User: A tryptophan lies among the strands of this site on the PsbP protein. How does my minibinder sit against it?

Target: MNILKEKHKKTSCLFALAAGAMLLLSACQTRTQPDYLKAESSSPANETSIQTETSSSAIAQSLPQINSYSNKVIKFNYPADWTSEENPGEDISYVNFFDSKSGSDPVFWYSRGEAWLTDFNRTEEDYKALLSESYLDVVITDLTKTTIDGNEAIKLVFLYKANDVEYTMTQYETIVGPVSFQFNCTCKSDLSNDYESILNSIISSIEFTG

Starting binder: SVADLVNEMIKLVKRLWKEGYSEDEIRKIFREEIKRIMGDEEDYRRQQGMIFSILSFALEDLLSKRKR

Predicted starting complex, target first:
């Protein structure tokens, strides 16, 4: 097993790298962001909901239950009782949103990268192969073309399992100039109808402002 | 945090390519490391849908920039 001995030497280097990564993971905190995305995340998460109890019967009829997210390149609406977290990065930046009803798990997030990351010609077989490298028990249930703010987009829906629970992921990908945007919503599959309506409202409200 | 995990996995990929690992080797090491982390940390297991989505996107971006 000479190949195995060669892998042990490389694995020794990997162990050092992995140990470093594991130390950072044990911290489990939320601060390490570059400044440029922080400045773009001036949108306060759902603070508008604090004042709604004054005259609920009349005011509830006239006030929308939405909040707005905005940065230098995108804006969209989301449920007022969700919270958000900015995650700026040099290579990949993403923002995630939490519904209090989903516990501490993110329900919706978006990320951006180089435009070539999105391939409008991928088949269901391509997606199943790619997703199966990470996700367990992948089943593609929808792959359709659509639009987001006038840009060509792909909608992908797939099932996966985690901790013996089935989840439904809905993913949109679009290209805006040199940038690929990916929007994701996941939930337990028995809640997918509830979150589908919310996700459709979010996606319909997207405006690319870059 | 998930942000720290994402950043450390990106650093891992960049270090492996500087050390001369092939794309296939980097993909394998990346998957093995994520799998190990998911086995050890309940908070990451709960968020694996997001983590896999973001990290798969990041990995493809990094590898394609290197290889063309």

Expert: Every structure and binding effect described here is computed, not measured. The binder's third helix lays Met50, Ser53 and Ile54 against that tryptophan, target Trp109, while binder Phe57 nestles among target Ile92, Ser111, Leu117 and their neighbours. The first two helices add outlying contacts.

User: If S1G/Q48N were built, would it beat the starting design at binding?

Expert: Probably not; it is predicted to fall far short. Binder Ser1, at the chain's tip, only grazes the target, while Gln48 in helix 3 rests on target Ala162. The variant cannot be placed reliably, so neither substitution can be singled out.

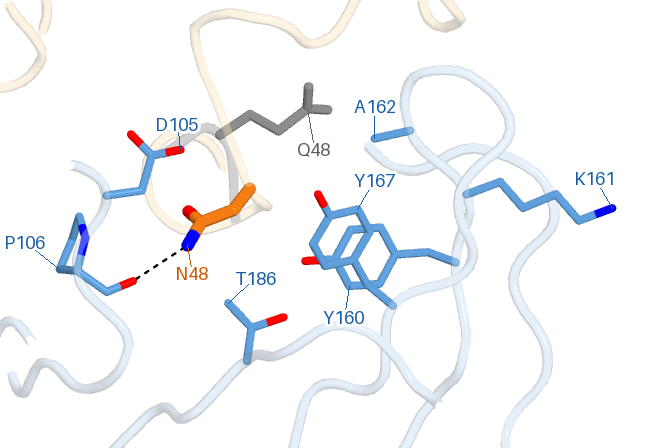
Q48N near target Lys161, Ala162 and Tyr167, with the old side chain gray, the new one orange and target residues blue. Here and below, any dashes link polar atoms that lie close in one sampled model; the description keeps to bonds found in a majority of the models.

User: What does M50F do to affinity?

Expert: It raises predicted affinity, and this variant becomes the running best. In helix 3, Phe50 keeps methionine's contacts with target Asn96, Pro106 and Trp109 and also reaches Tyr94 as the binder shifts. A flat ring plausibly fits this aromatic patch better than a flexible chain.

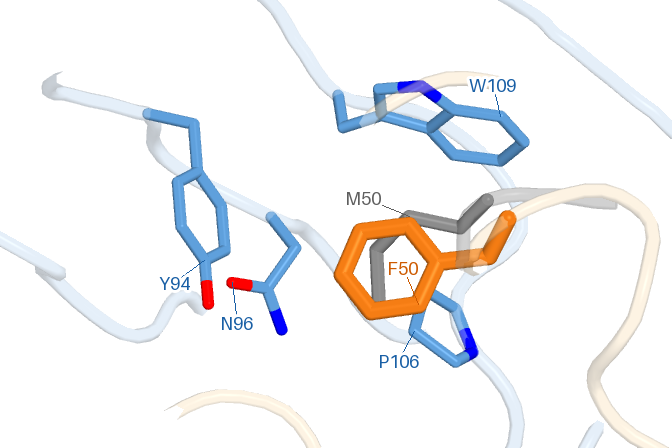
M50F beside target Tyr94, Asn96, Pro106 and Trp109.

User: Is binding enhanced by R46F?

Expert: No, it is predicted to diminish. Binder Arg46 in helix 3 forms a salt bridge with target Asp105, whereas phenylalanine merely brushes Asp105 and Asn163. Losing the charge pair probably hurts, although binder Ser64 also parts from target Trp116.

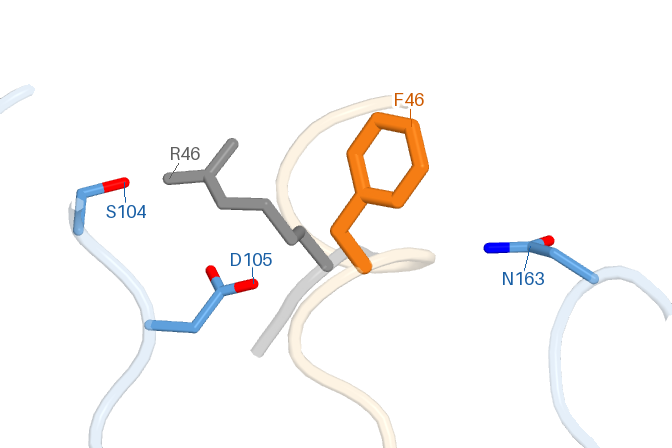
R46F near target Ser104, Asp105 and Asn163.

User: Would K14F beat the running best?

Expert: Probably not; its computed binding is far weaker. Binder Lys14 reaches from helix 1 to pair with target Asp91. Phenylalanine hardly meets that acidic loop residue and cannot complement its charge. Binder Leu62 loses touch with it too.

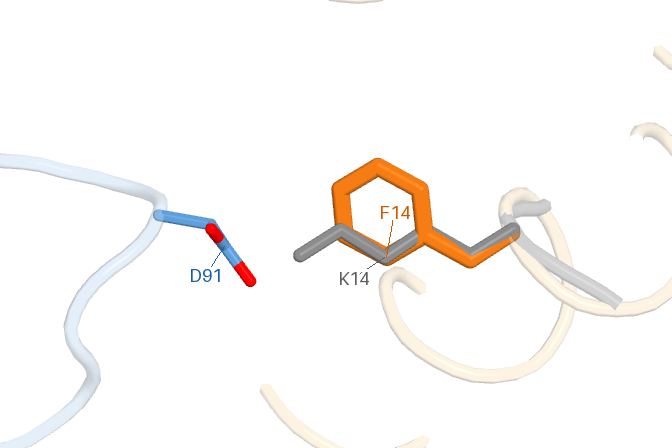
K14F beside target Asp91, with the old binder laid onto the new pose.

User: And what does K14M do to affinity?

Expert: It sharply reduces predicted affinity. Methionine makes no lasting target contact, and binder Asp61 loses a hydrogen bond to the backbone of target Glu114, though other contacts form. Since both a ring and a flexible uncharged chain fall short, lysine's charge seems to be what matters.

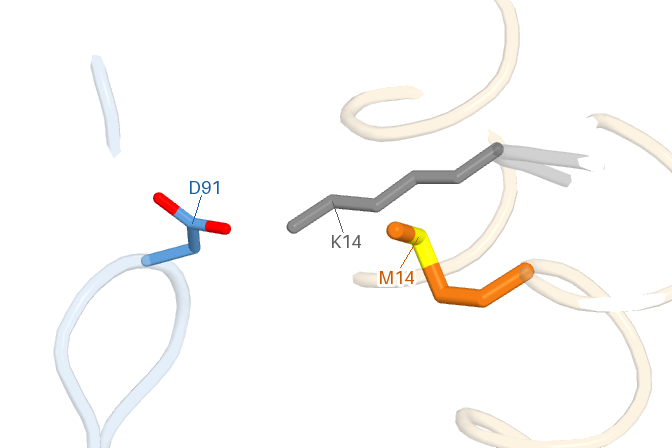
K14M beside target Asp91.

User: Does L5K/N7S enhance binding?

Expert: No, modelled binding is diminished. Neither of these helix 1 positions holds a steady target contact before or after. The binder shifts and its Gln47 gains a hydrogen bond to target Asp105, so the contacts leave the decline unexplained.

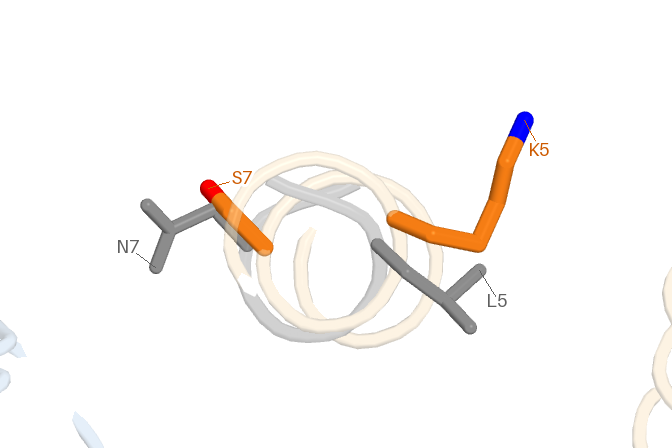
L5K/N7S, with the old binder laid onto the new pose and no target residue near enough to draw.

User: Assuming S64L were built, would it bind better than the running best?

Expert: Probably not; they are predicted to be about even. Binder Ser64, late in helix 3, touches target Trp116 and hydrogen-bonds to it. Leucine keeps only the packing, so perhaps the bond is dispensable or the added nonpolar surface offsets it. Serine stays.

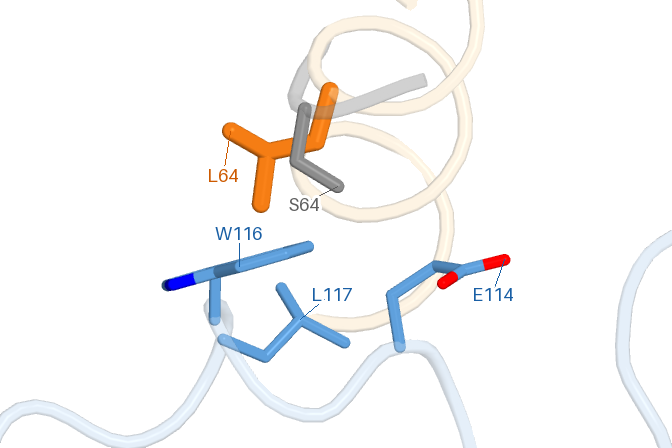
S64L near target Glu114, Trp116 and Leu117.

User: How does K35L affect affinity?

Expert: It reduces it, by the prediction. Binder Lys35 in helix 2 just grazes target Glu133, and leucine has no stable partner. A weak charge attraction may be lost, but so faint a contact is thin evidence.

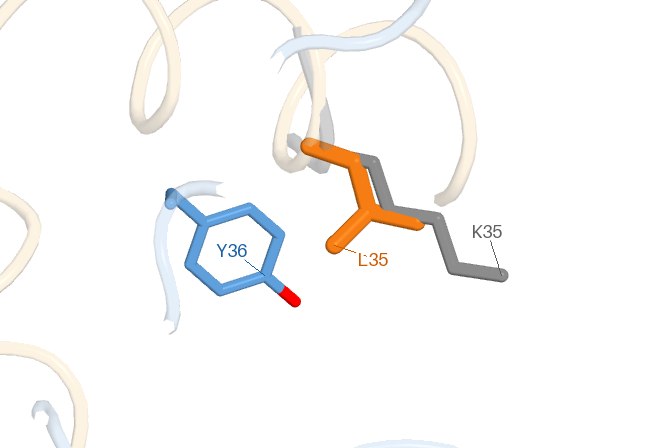
K35L near target Tyr36, with the old binder laid onto the new pose.

User: Is binding enhanced by Q48N/F52H?

Expert: No, it is expected to be greatly diminished. In helix 3, the shorter Asn48 no longer reaches target Ala162. Binder Phe52 lies against target Ser134 and Tyr135, but the more polar histidine keeps only Ser134. Either loss could matter, and this step does not separate them.

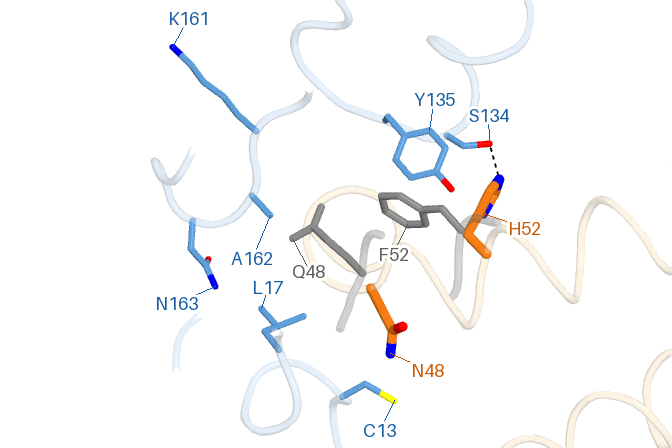
Q48N/F52H near target Ser134, Tyr135 and Ala162.

User: Would E19H/G49W outdo the running best?

Expert: Probably not; it is predicted to fall far short, with no dependable bound arrangement. Binder Glu19 in helix 1 has no steady target contact, but the backbone of Gly49 in helix 3 hydrogen-bonds to target Tyr135. So close an approach may leave no room for tryptophan, though that substitution is not tested alone.

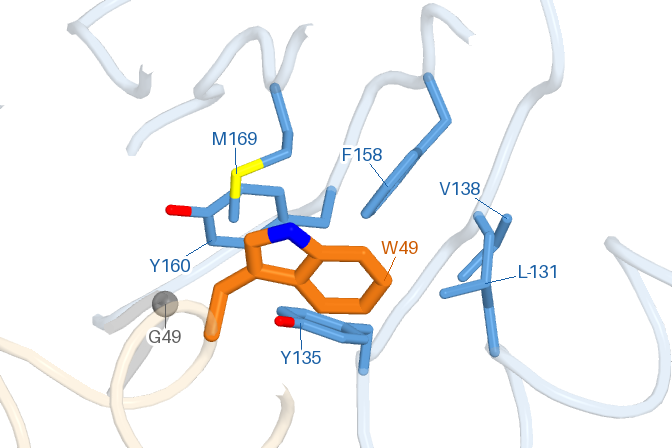
G49W laid onto the earlier design's pose, near target Tyr135, Phe158 and Tyr160.

User: What does M9V/R46S do to affinity?

Expert: It greatly reduces computed affinity. Binder position 9 in helix 1 has no lasting target contact either way. Binder Ser46 hydrogen-bonds to target Asp105 and touches Tyr167, but the salt bridge is gone, as are hydrogen bonds to target Glu114 and Trp116. As with R46F, the missing charge is a plausible cause, though valine may also unsettle its helix.

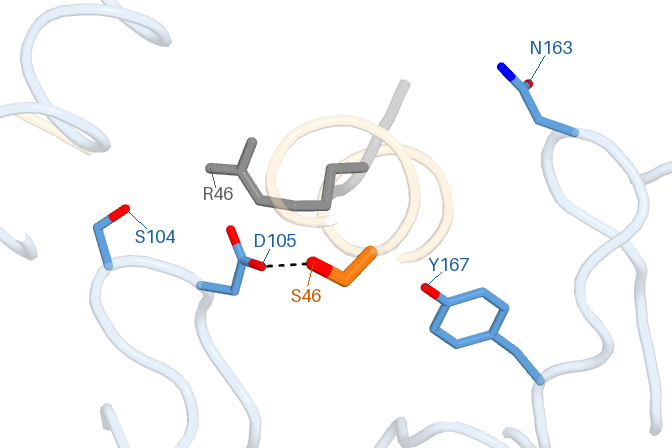
R46S near target Asp105, Asn163 and Tyr167.

User: Does L5P/Q47M improve binding?

Expert: No, predicted binding is much diminished. In helix 3, Met47 rests on target Asp105 as glutamine does, and binder position 5 still has no steady partner. Binder Arg31, however, loses its salt bridge to target Glu133. Proline may distort helix 1, but its share of the effect is unknown.

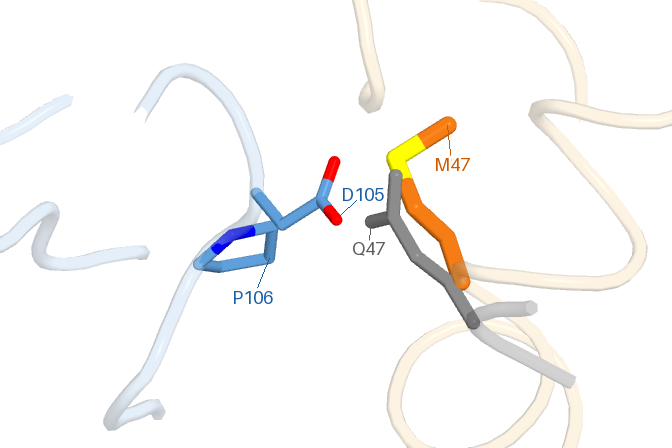
Q47M near target Asp105 and Pro106, with the old binder laid onto the new pose.

User: If I54L/D61I were built, would it beat the running best?

Expert: Most likely, yes; it is predicted to bind better and becomes the running best, with M50F retained. Both substitutions are in helix 3. Leu54 keeps isoleucine's contacts with target Tyr94 and Trp109. Binder Asp61 touches target Leu117 and bonds to the backbone of Glu114, but sits near that residue's negative charge. Ile61 instead nestles against target Ile92, Gly113, Ala115 and Leu117.

Less repulsion and broader nonpolar packing could explain the gain, although neither substitution is isolated. Elsewhere, binder Lys65 gains a salt bridge to target Asp91 and binder Tyr21 meets target Lys10, while losses include binder Ser53's hydrogen bond to target Asn184.

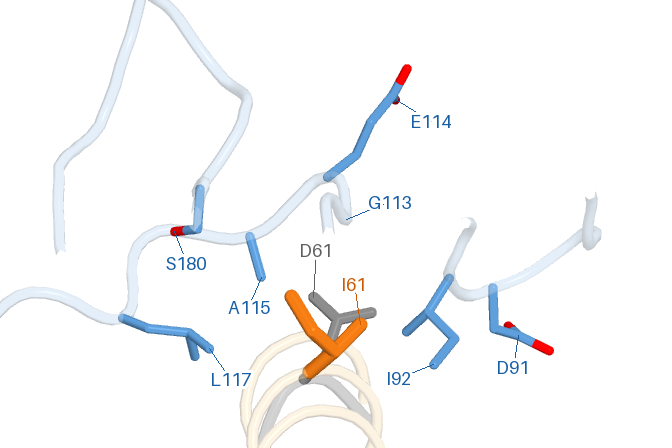
D61I among target Ile92, Gly113, Glu114, Ala115 and Leu117.

User: What happens to affinity with L54K/F57H?

Expert: Predicted affinity drops steeply, and no trustworthy placement emerges. In the running best, Leu54 covers target Tyr94 and Trp109, while binder Phe57 fits among target Ile92, Ser111, Arg112, Leu117, Ser180 and Gln182. Burying a charge and a smaller polar ring there is probably costly, though their separate effects are unknown.

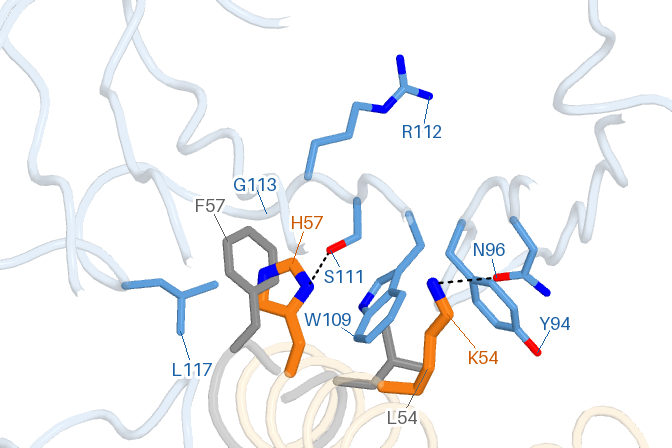
L54K/F57H near target Tyr94, Trp109, Ser111 and Leu117.

User: Is binding enhanced by E32A?

Expert: No, modelled binding is far weaker. Neither glutamate nor alanine at this helix 2 position steadily touches the target. The binder shifts, giving up contacts with target Lys10, Leu117 and Ser180 and gaining others with Gly113, Glu114 and Trp116. Glutamate might support the binder's own fold, but the contacts offer no clear cause.

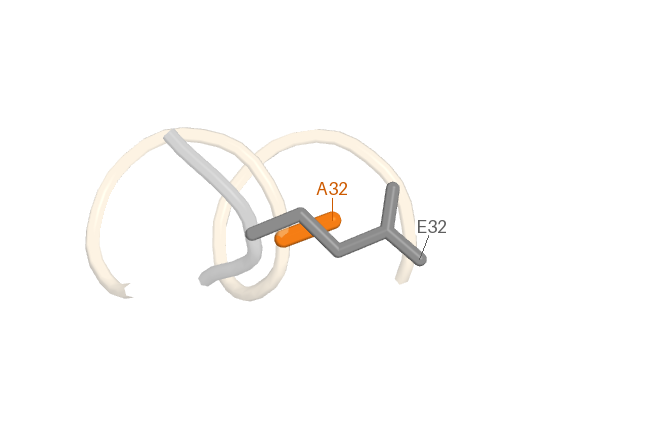
E32A, with no target residue near enough to draw.

User: Would S1T/L16Q bind better than the running best?

Expert: Probably not; it is expected to fall far short. Neither the binder's first residue nor position 16 in helix 1 holds the target, before or after. Contacts with target Lys10, Leu17 and Glu114 slip as others form with Asp91 and Gly113. Glutamine could disturb packing between the binder's helices, but that is conjecture.

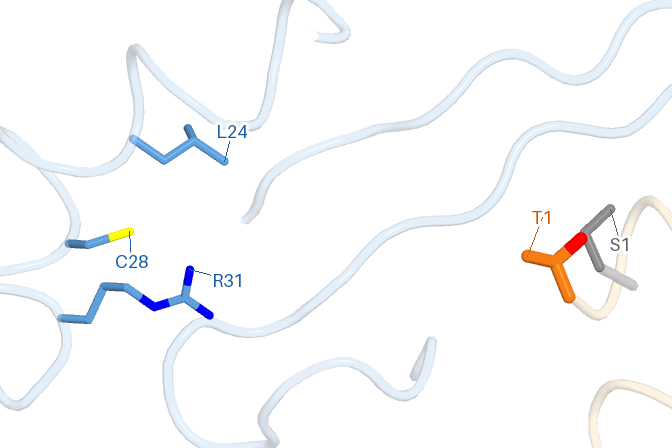
S1T near target Leu24, Cys28 and Arg31.

User: Which design is best overall?

Expert: The one carrying M50F/I54L/D61I, which is predicted to bind far better than the start, with a confidently modelled interface.

Final binder: SVADLVNEMIKLVKRLWKEGYSEDEIRKIFREEIKRIMGDEEDYRRQQGFIFSLLSFALEILLSKRKR

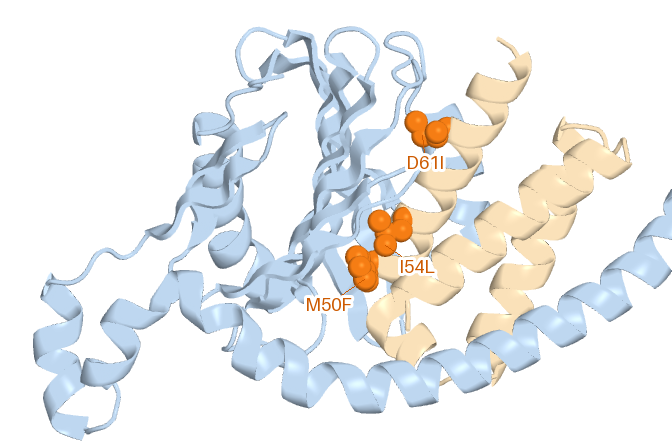
The final complex, with the target pale blue, the binder pale orange and the side chains of M50F/I54L/D61I as orange spheres.

User: What does this target want from a binder?

Expert: The predictions favor a largely nonpolar face on helix 3. That means an aromatic ring at binder position 50 and an aliphatic chain at 54 over target Tyr94 and Trp109, phenylalanine at 52 against target Tyr135, and phenylalanine at 57 with a branched hydrophobic residue at 61 against target Ile92 and Leu117. Small residues lie between them, with binder Gly49 hydrogen-bonding to target Tyr135 and binder Ser53 to target Trp109.

Around that face, they favor positive charges opposite the target's acids: binder Lys14 and Lys65 at target Asp91, binder Arg46 at target Asp105, and binder Arg31 at target Glu133. Single substitutions support Lys14 and Arg46 most directly.

They argue against removing those charges and, less certainly because the substitutions come in pairs, against bulk at binder position 49, a shorter chain at 48, an acid at 61, or polar residues at 52, 54 and 57. Binder positions with no steady target contact, such as Glu32, also call for care, since changing them can still weaken predicted binding.